User: The target is the homing endonuclease I-ApeII from Aeropyrum pernix.

Target sequence: MDQCLLEGYVAGIIDAEASLSVSIKIQEDLRCRVRVDPVFSITQDSKDVLNVVKNYFGCGRLMPKPGQEHLTLYVVDRLEALADCLIPKLDRLPLIVKKRGFEMFREIVLTLTRMKYRRVECCVIRDLVLKSYSLSSLNKKSKRKRSLEEILKIIPCDKAVEPPGER

Starting minibinder: MTREERKAVIRRVLNEKGRDNFDKYLSGELTAYQLADILLNLVEKDLKEHGHHYDAEDEDYEIAYEIFDELKQ

A model of the two together, with the target as the first chain:
Amino acid sequence: MDQCLLEGYVAGIIDAEASLSVSIKIQEDLRCRVRVDPVFSITQDSKDVLNVVKNYFGCGRLMPKPGQEHLTLYVVDRLEALADCLIPKLDRLPLIVKKRGFEMFREIVLTLTRMKYRRVECCVIRDLVLKSYSLSSLNKKSKRKRSLEEILKIIPCDKAVEPPGER
Amino acid sequence: MTREERKAVIRRVLNEKGRDNFDKYLSGELTAYQLADILLNLVEKDLKEHGHHYDAEDEDYEIAYEIFDELKQ
């Protein structure tokens, strides 16, 4: 398949089917008490399409979808694979529907990657949580187990919450 | 404390209190940063129990990553 045709095909599948999500979980033995785990995934009932996508990126894995095992999941959830493999190739794709969501997802992943080399203030984690909830709000069907307010109470950040009203 | 003394403390605490979380790191459930963050929190608690103040720094995360790489062999 021609490189341009392949990129168009993959971009179309991603716009239509991909989930660019950031899992937020409470984990009290972390210094900042929450974890921020970005996940890229595509669900299909056909492995053929997912194998094309996986081969295009050169990373990630196929697995049965938990709870719906007749479906197959393509997933990239390791931070290094997201940063070094997935994002550079997504940057080159002509995304339309997912373009804004990808830009927010990319910033979250890159911020997490920079954290590896330094001890960060928990207010950085708070800002990542805010961005993650903003990303999920782009999908009106998206649901979180916990409200933003519940999560923000847990993070030890003493920075005052700015009043809403910018624009 | 010298770098080698800090590394010895971090290694000790990993072996005594961090083995379950190290297994989660090997399986991909935790990132290296998340494991180091948990581990250094445990080191801070351990040293406080012995009357020492310890506040983990950027270098301590690098030391932890060295230990993780050594143990993966």

Advisor: All structures and binding effects here are computed by a model, not measured.

User: In the first trial, in which direction does Glu29→Gln + Asp58→Tyr push binding? Binder Glu29's backbone hydrogen-bonds to target Arg35, while Asp58 rests against target Arg118 and bonds to Arg119's backbone.

Advisor: Sharply downward, by prediction. No reliable pose emerges. Losing an acid beside two arginines may hurt, but neither mutation is tested alone.

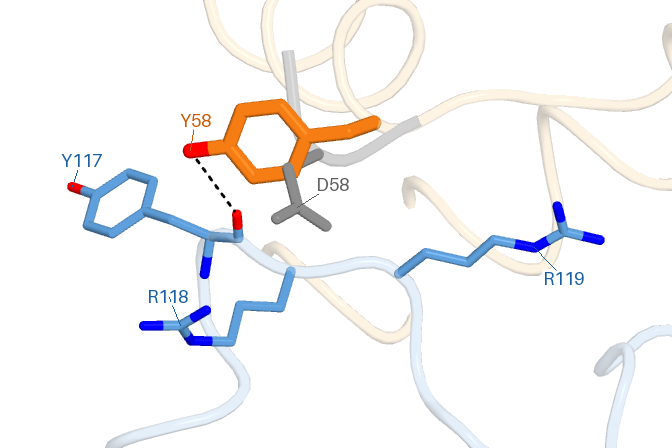
Asp58→Tyr near target Tyr117, Arg118 and Arg119, with the old side chain gray, the new orange and target residues blue. Here and below, any dashes link polar atoms that lie close in one sampled model; the text follows the consensus of the predictions, so the two can differ.

User: What is the expected outcome of Glu44→Gln + Tyr61→Glu + Tyr65→Asp? Binder Glu44 has no steady partner, Tyr61 touches target Arg119, and Tyr65 touches target Lys116 and bonds to its backbone.

Advisor: Probably greatly diminished binding. The binder finds no convincing placement, suggesting that complementary charge cannot replace aromatic packing against these long basic side chains.

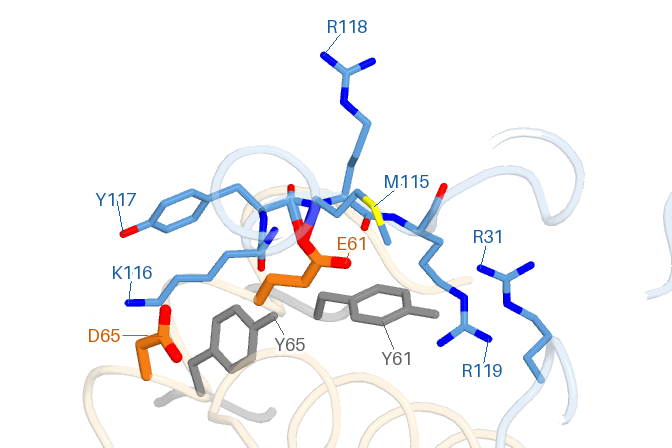
Tyr61→Glu + Tyr65→Asp near target Lys116, Tyr117 and Arg119.

User: Evaluate Glu29→Leu + Tyr33→Val + Ala56→Asp: better, worse or equivalent? The binder's Glu29 and Ala56 backbones bond to target Arg35 and Arg119 respectively, and Tyr33 meets target Met115.

Advisor: A far worse predicted binder, with no dependable pose. Valine may be too short to replace the ring, though the other mutations could contribute.

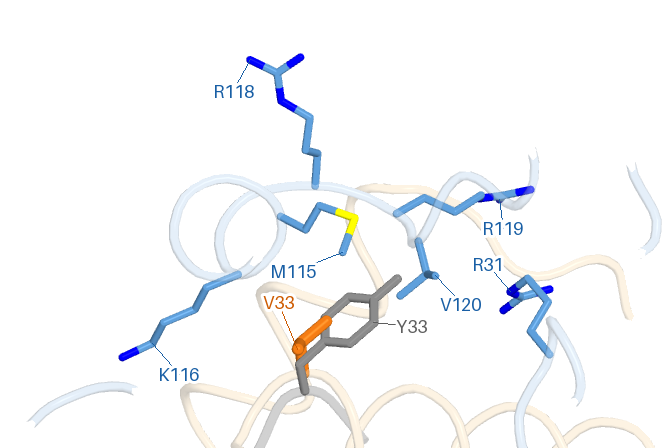
Tyr33→Val near target Met115 and Val120.

User: Which way does Gln34→Tyr + Asp55→His + Ala56→Ile push binding? Binder Gln34 touches target Leu30 and hydrogen-bonds to target Arg35 and Asp37. Asp55 and Ala56's backbone engage target Arg119.

Advisor: Probably downward, though the prediction is uncertain. Tyr34 trades the Arg35 hydrogen bond for one to target Val36's backbone. Arg119 loses its salt bridge to position 55 and backbone bond to 56, perhaps outweighing a new bridge from binder Glu44.

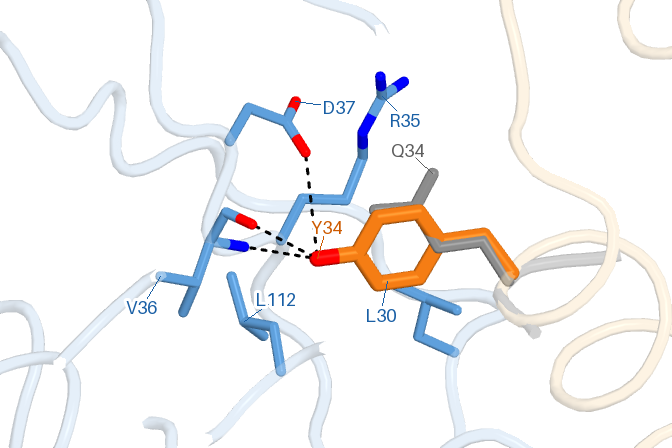
Gln34→Tyr near target Leu30, Arg35, Val36 and Asp37.

User: What outcome is expected from Asn21→Lys + Leu40→Ala + Asn41→Val? Both asparagines graze target Asp29, and Leu40 has no lasting contact.

Advisor: Probably greatly improved binding, making this the running best. Lys21 forms a salt bridge with Asp29, Val41 lies against target Arg31, and Ala40 stays unengaged. Binder Tyr61 also gains a hydrogen bond to Arg31. Charge pairing and nonpolar packing plausibly share the credit.

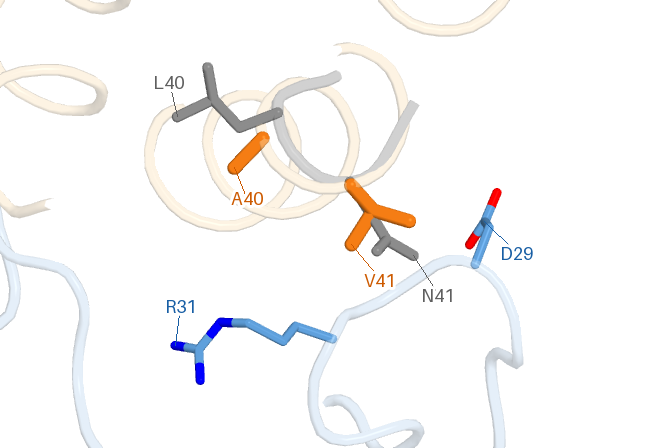
Asn41→Val + Leu40→Ala near target Asp29 and Arg31.

User: Is Tyr61→Trp + Tyr65→Glu better, worse or equivalent? Binder Tyr61 bonds to target Arg31 and touches Tyr117, Arg118 and Arg119. Tyr65 covers target Lys116 and Tyr117.

Advisor: Far worse than the running best, the model predicts. No trustworthy pose remains, possibly because this target loop needs the tyrosines' flat, moderately sized rings.

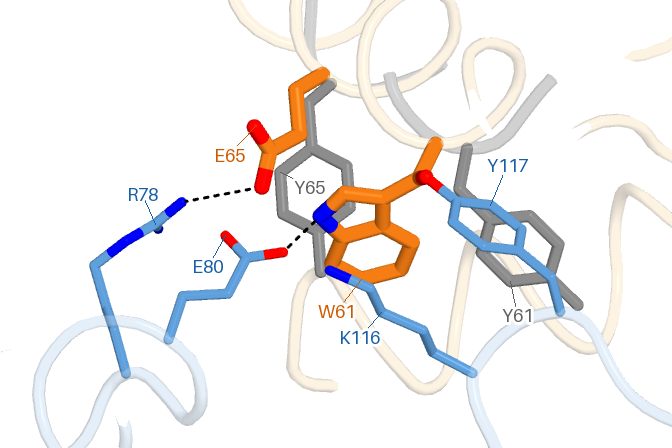
Tyr61→Trp + Tyr65→Glu with target Arg78, Glu80, Lys116 and Tyr117, the old binder overlaid on the new pose.

User: In which direction does Thr31→Glu + Leu42→Arg + Lys48→Ala push binding? None of the old residues steadily touches the target.

Advisor: Upward, by prediction, and this becomes the running best. Glu31 touches target Leu79 and hydrogen-bonds to its backbone, Arg42 pairs with target Asp29, and Ala48 has no steady partner. Binder Tyr33 shifts from target Arg31 and Val120 to Leu79 and Leu112. Either new polar anchor could explain the gain.

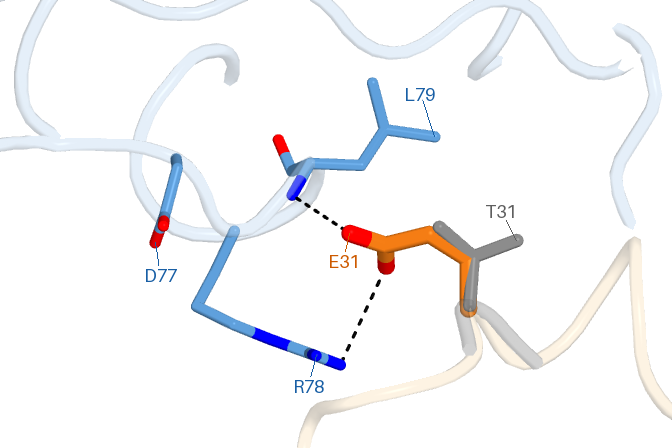
Thr31→Glu near target Asp77, Arg78 and Leu79.

User: What is expected from Lys21→Gln + Glu31→Asp + Val41→Gln? These binder residues currently engage target Asp29, Leu79 and Arg31 respectively.

Advisor: Probably much weaker binding. Gln21 loses the salt bridge, and Asp31 keeps Leu79 but sits near target Asp37, another acid. Gln41 retains Arg31 and bonds to Asp29's backbone, apparently too little to offset the poorer electrostatics.

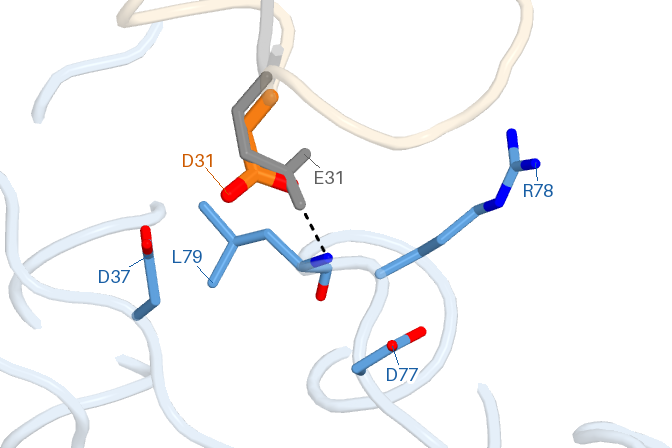
Glu31→Asp near target Asp37 and Leu79.

User: Evaluate Arg19→Met + Leu35→Ala: better, worse or equivalent? Neither old residue has a stable target contact.

Advisor: A slightly better predicted binder, carried forward as the running best. Neither new residue engages the target, although binder Gln34 and Asp37 gain packing against target Leu30. Any benefit seems indirect.

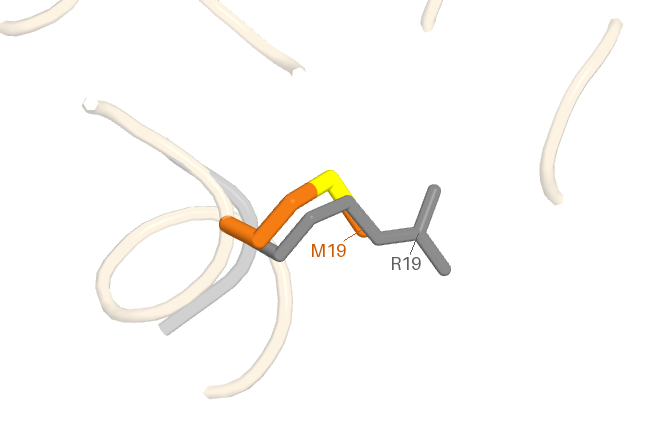
Arg19→Met, with no target residue close enough to draw.

User: Which way does Gly28→Trp + Ile38→Ala + Asp58→Tyr move binding? Binder Gly28 brushes target Arg78, and Ile38 sits on target Asp29 and Leu30. Asp58 salt-bridges target Arg118 and bonds to Arg119's backbone.

Advisor: Steeply downward in the model, which cannot place the binder reliably. Added bulk at 28, lost packing at 38 and lost charge at 58 are all possible causes.

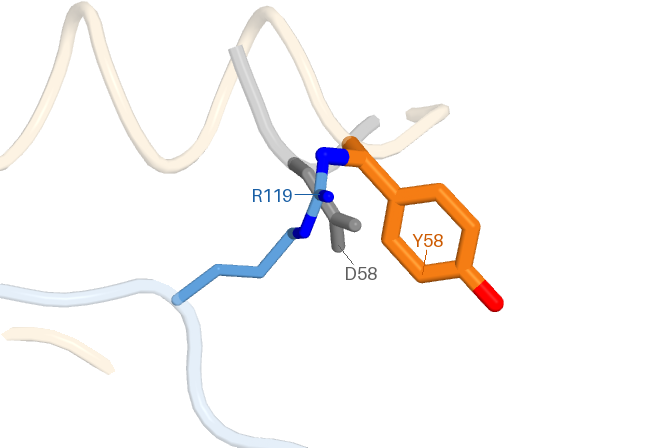
Asp58→Tyr with target Arg119, the old binder overlaid on the new pose.

User: What is the expected outcome of Tyr33→Trp + Ile38→Thr + Tyr61→Trp? Binder Tyr33 touches target Leu79, Leu112 and Met115, and Ile38 touches target Asp29 and Leu30. Tyr61 bonds to target Arg31 and lies along Arg118 and Arg119.

Advisor: Probably greatly diminished binding. Trp33 exchanges Leu79 for target Val120 and Ile125, Thr38 keeps the same neighbours, and Trp61 loses the hydrogen bond. Binder Gln34 and Glu44 lose their bonds to target Arg35 and Arg119, suggesting that larger rings disturb the surrounding fit.

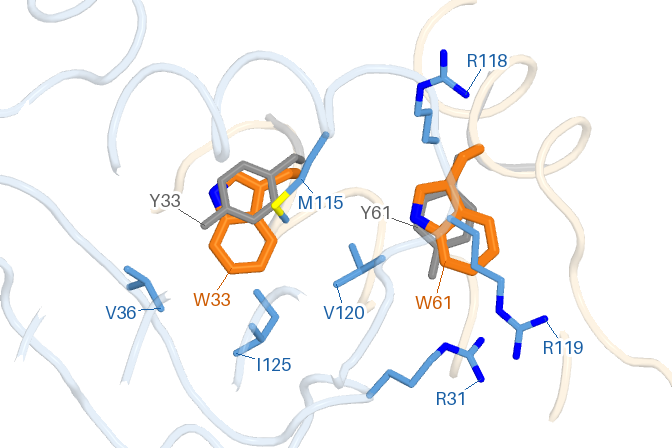
Tyr33→Trp + Tyr61→Trp near target Arg31, Met115, Arg119 and Val120.

User: Is Glu31→Asp + Asp58→Asn + Tyr61→Phe better, worse or equivalent? The old residues bond to the target's Leu79 backbone, Arg118 and Arg31 respectively.

Advisor: A worse binder, by prediction. Their packing survives, but Asn58 lacks the salt bridge, Phe61 lacks the hydroxyl for Arg31, and Asp31 approaches the like-charged target Asp37. Shape alone seems insufficient.

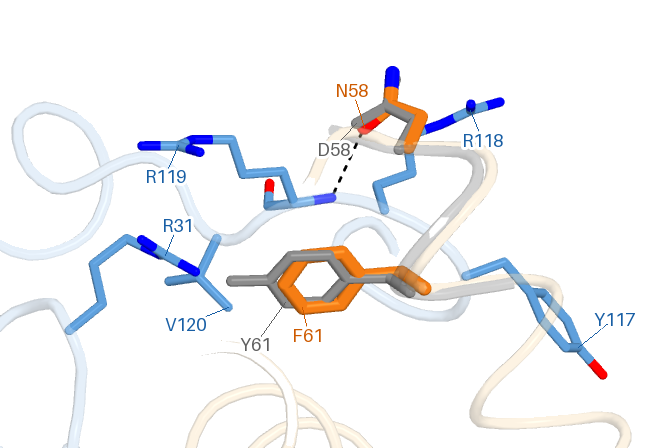
Tyr61→Phe + Asp58→Asn near target Arg31, Arg118 and Arg119.

User: In which direction does Leu30→Asn + Tyr61→Glu push binding? Binder Leu30 skims target Gln27 and Arg35, while Tyr61 engages target Arg31, Arg118 and Arg119.

Advisor: Strongly downward, the model predicts, with no credible pose. An acid again appears a poor substitute for the ring, though Asn30 may contribute.

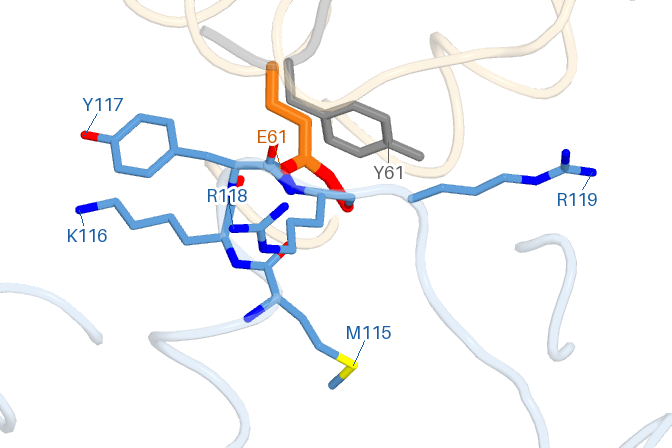
Tyr61→Glu with target Tyr117, Arg118 and Arg119, the old binder overlaid on the new pose.

User: What outcome is expected from Met19→Leu + Glu31→Thr + Val41→Asn? Binder Met19 has no steady partner, Glu31 holds target Leu79's backbone, and Val41 touches target Arg31.

Advisor: Probably much weaker binding. Leu19 stays unengaged, Thr31 touches Leu79 without the hydrogen bond, and Asn41 swaps Arg31 packing for a bond to target Asp29's backbone. Binder Tyr33 leaves target Leu79 and Leu112. The two reversions likely undo part of the earlier gains.

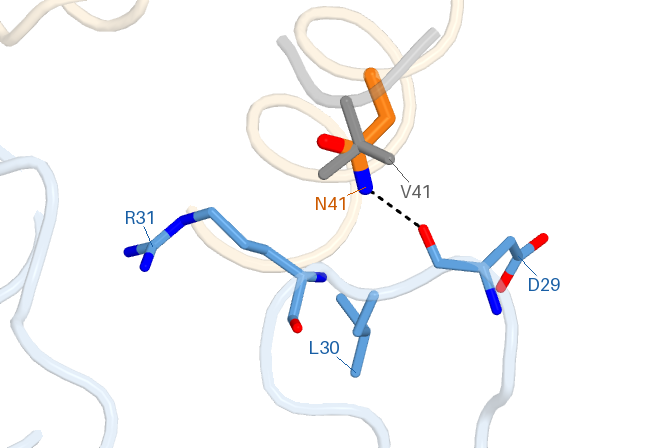
Val41→Asn near target Asp29, Leu30 and Arg31.

User: Evaluate Gly28→Asp + Tyr33→Phe + Asp58→Ile: better, worse or equivalent? Binder Gly28 grazes target Arg78, Tyr33 meets target Leu79, Leu112 and Met115, and Asp58 holds target Arg118 and Arg119.

Advisor: A far worse predicted binder. Asp28 gains a salt bridge to Arg78, but Phe33 loses Leu112, and Ile58 touches Arg118 without the salt bridge or the Arg119 backbone bond. Those losses presumably dominate.

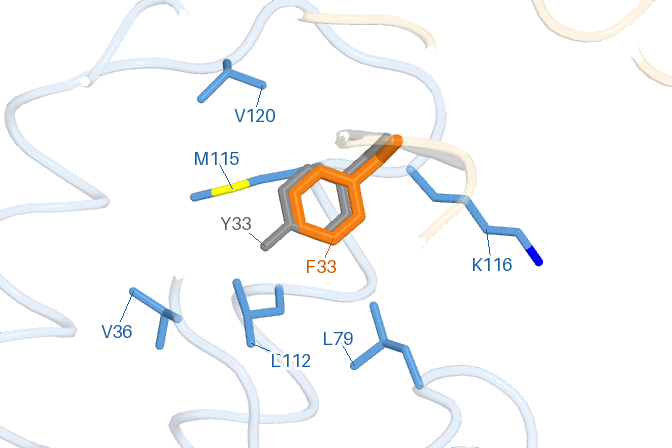
Tyr33→Phe near target Leu79, Leu112 and Met115.

User: Which design is best overall?

Advisor: The one carrying Arg19→Met + Asn21→Lys + Thr31→Glu + Leu35→Ala + Leu40→Ala + Asn41→Val + Leu42→Arg + Lys48→Ala. It has a confidently modelled interface and is predicted to bind far better than the start.

Final sequence: MTREERKAVIRRVLNEKGMDKFDKYLSGELEAYQAADILAVRVEKDLAEHGHHYDAEDEDYEIAYEIFDELKQ

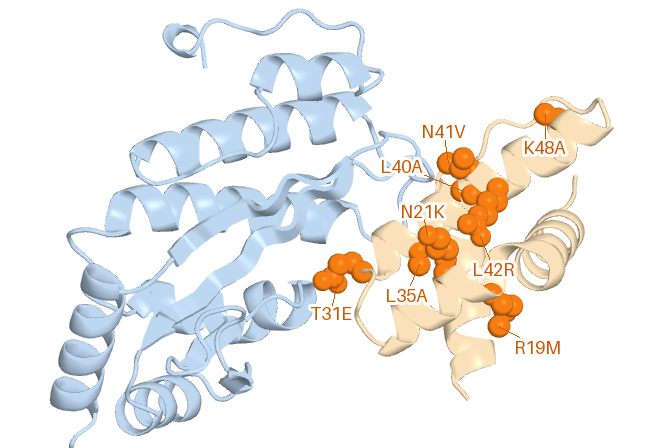
The whole final complex, target pale blue and binder pale orange, with side chains that differ from the start as orange spheres.

User: What does this target want from a binder?

Advisor: The predictions favor positive side chains at binder positions 21 and 42 around target Asp29, nonpolar Val41 against target Arg31, and Glu31 reaching target Leu79's backbone. They favor Tyr33 on the target's hydrophobic Leu79, Leu112 and Met115, Ile38 against target Leu30, and Gln34 bonding to target Arg35 and Asp37.

The target's basic surface, Arg31 and the loop from Lys116 to Arg119, appears to want both acids and rings: binder Asp37, Glu44 and Asp58 for salt bridges, and Tyr61 and Tyr65 for packing.

The predictions disfavor aspartate at binder position 31, amides at 41, uncharged residues at 58, and replacing the interface tyrosines, even with other aromatics at 33 or 61. Because every trial combines mutations, each single-position preference remains an inference.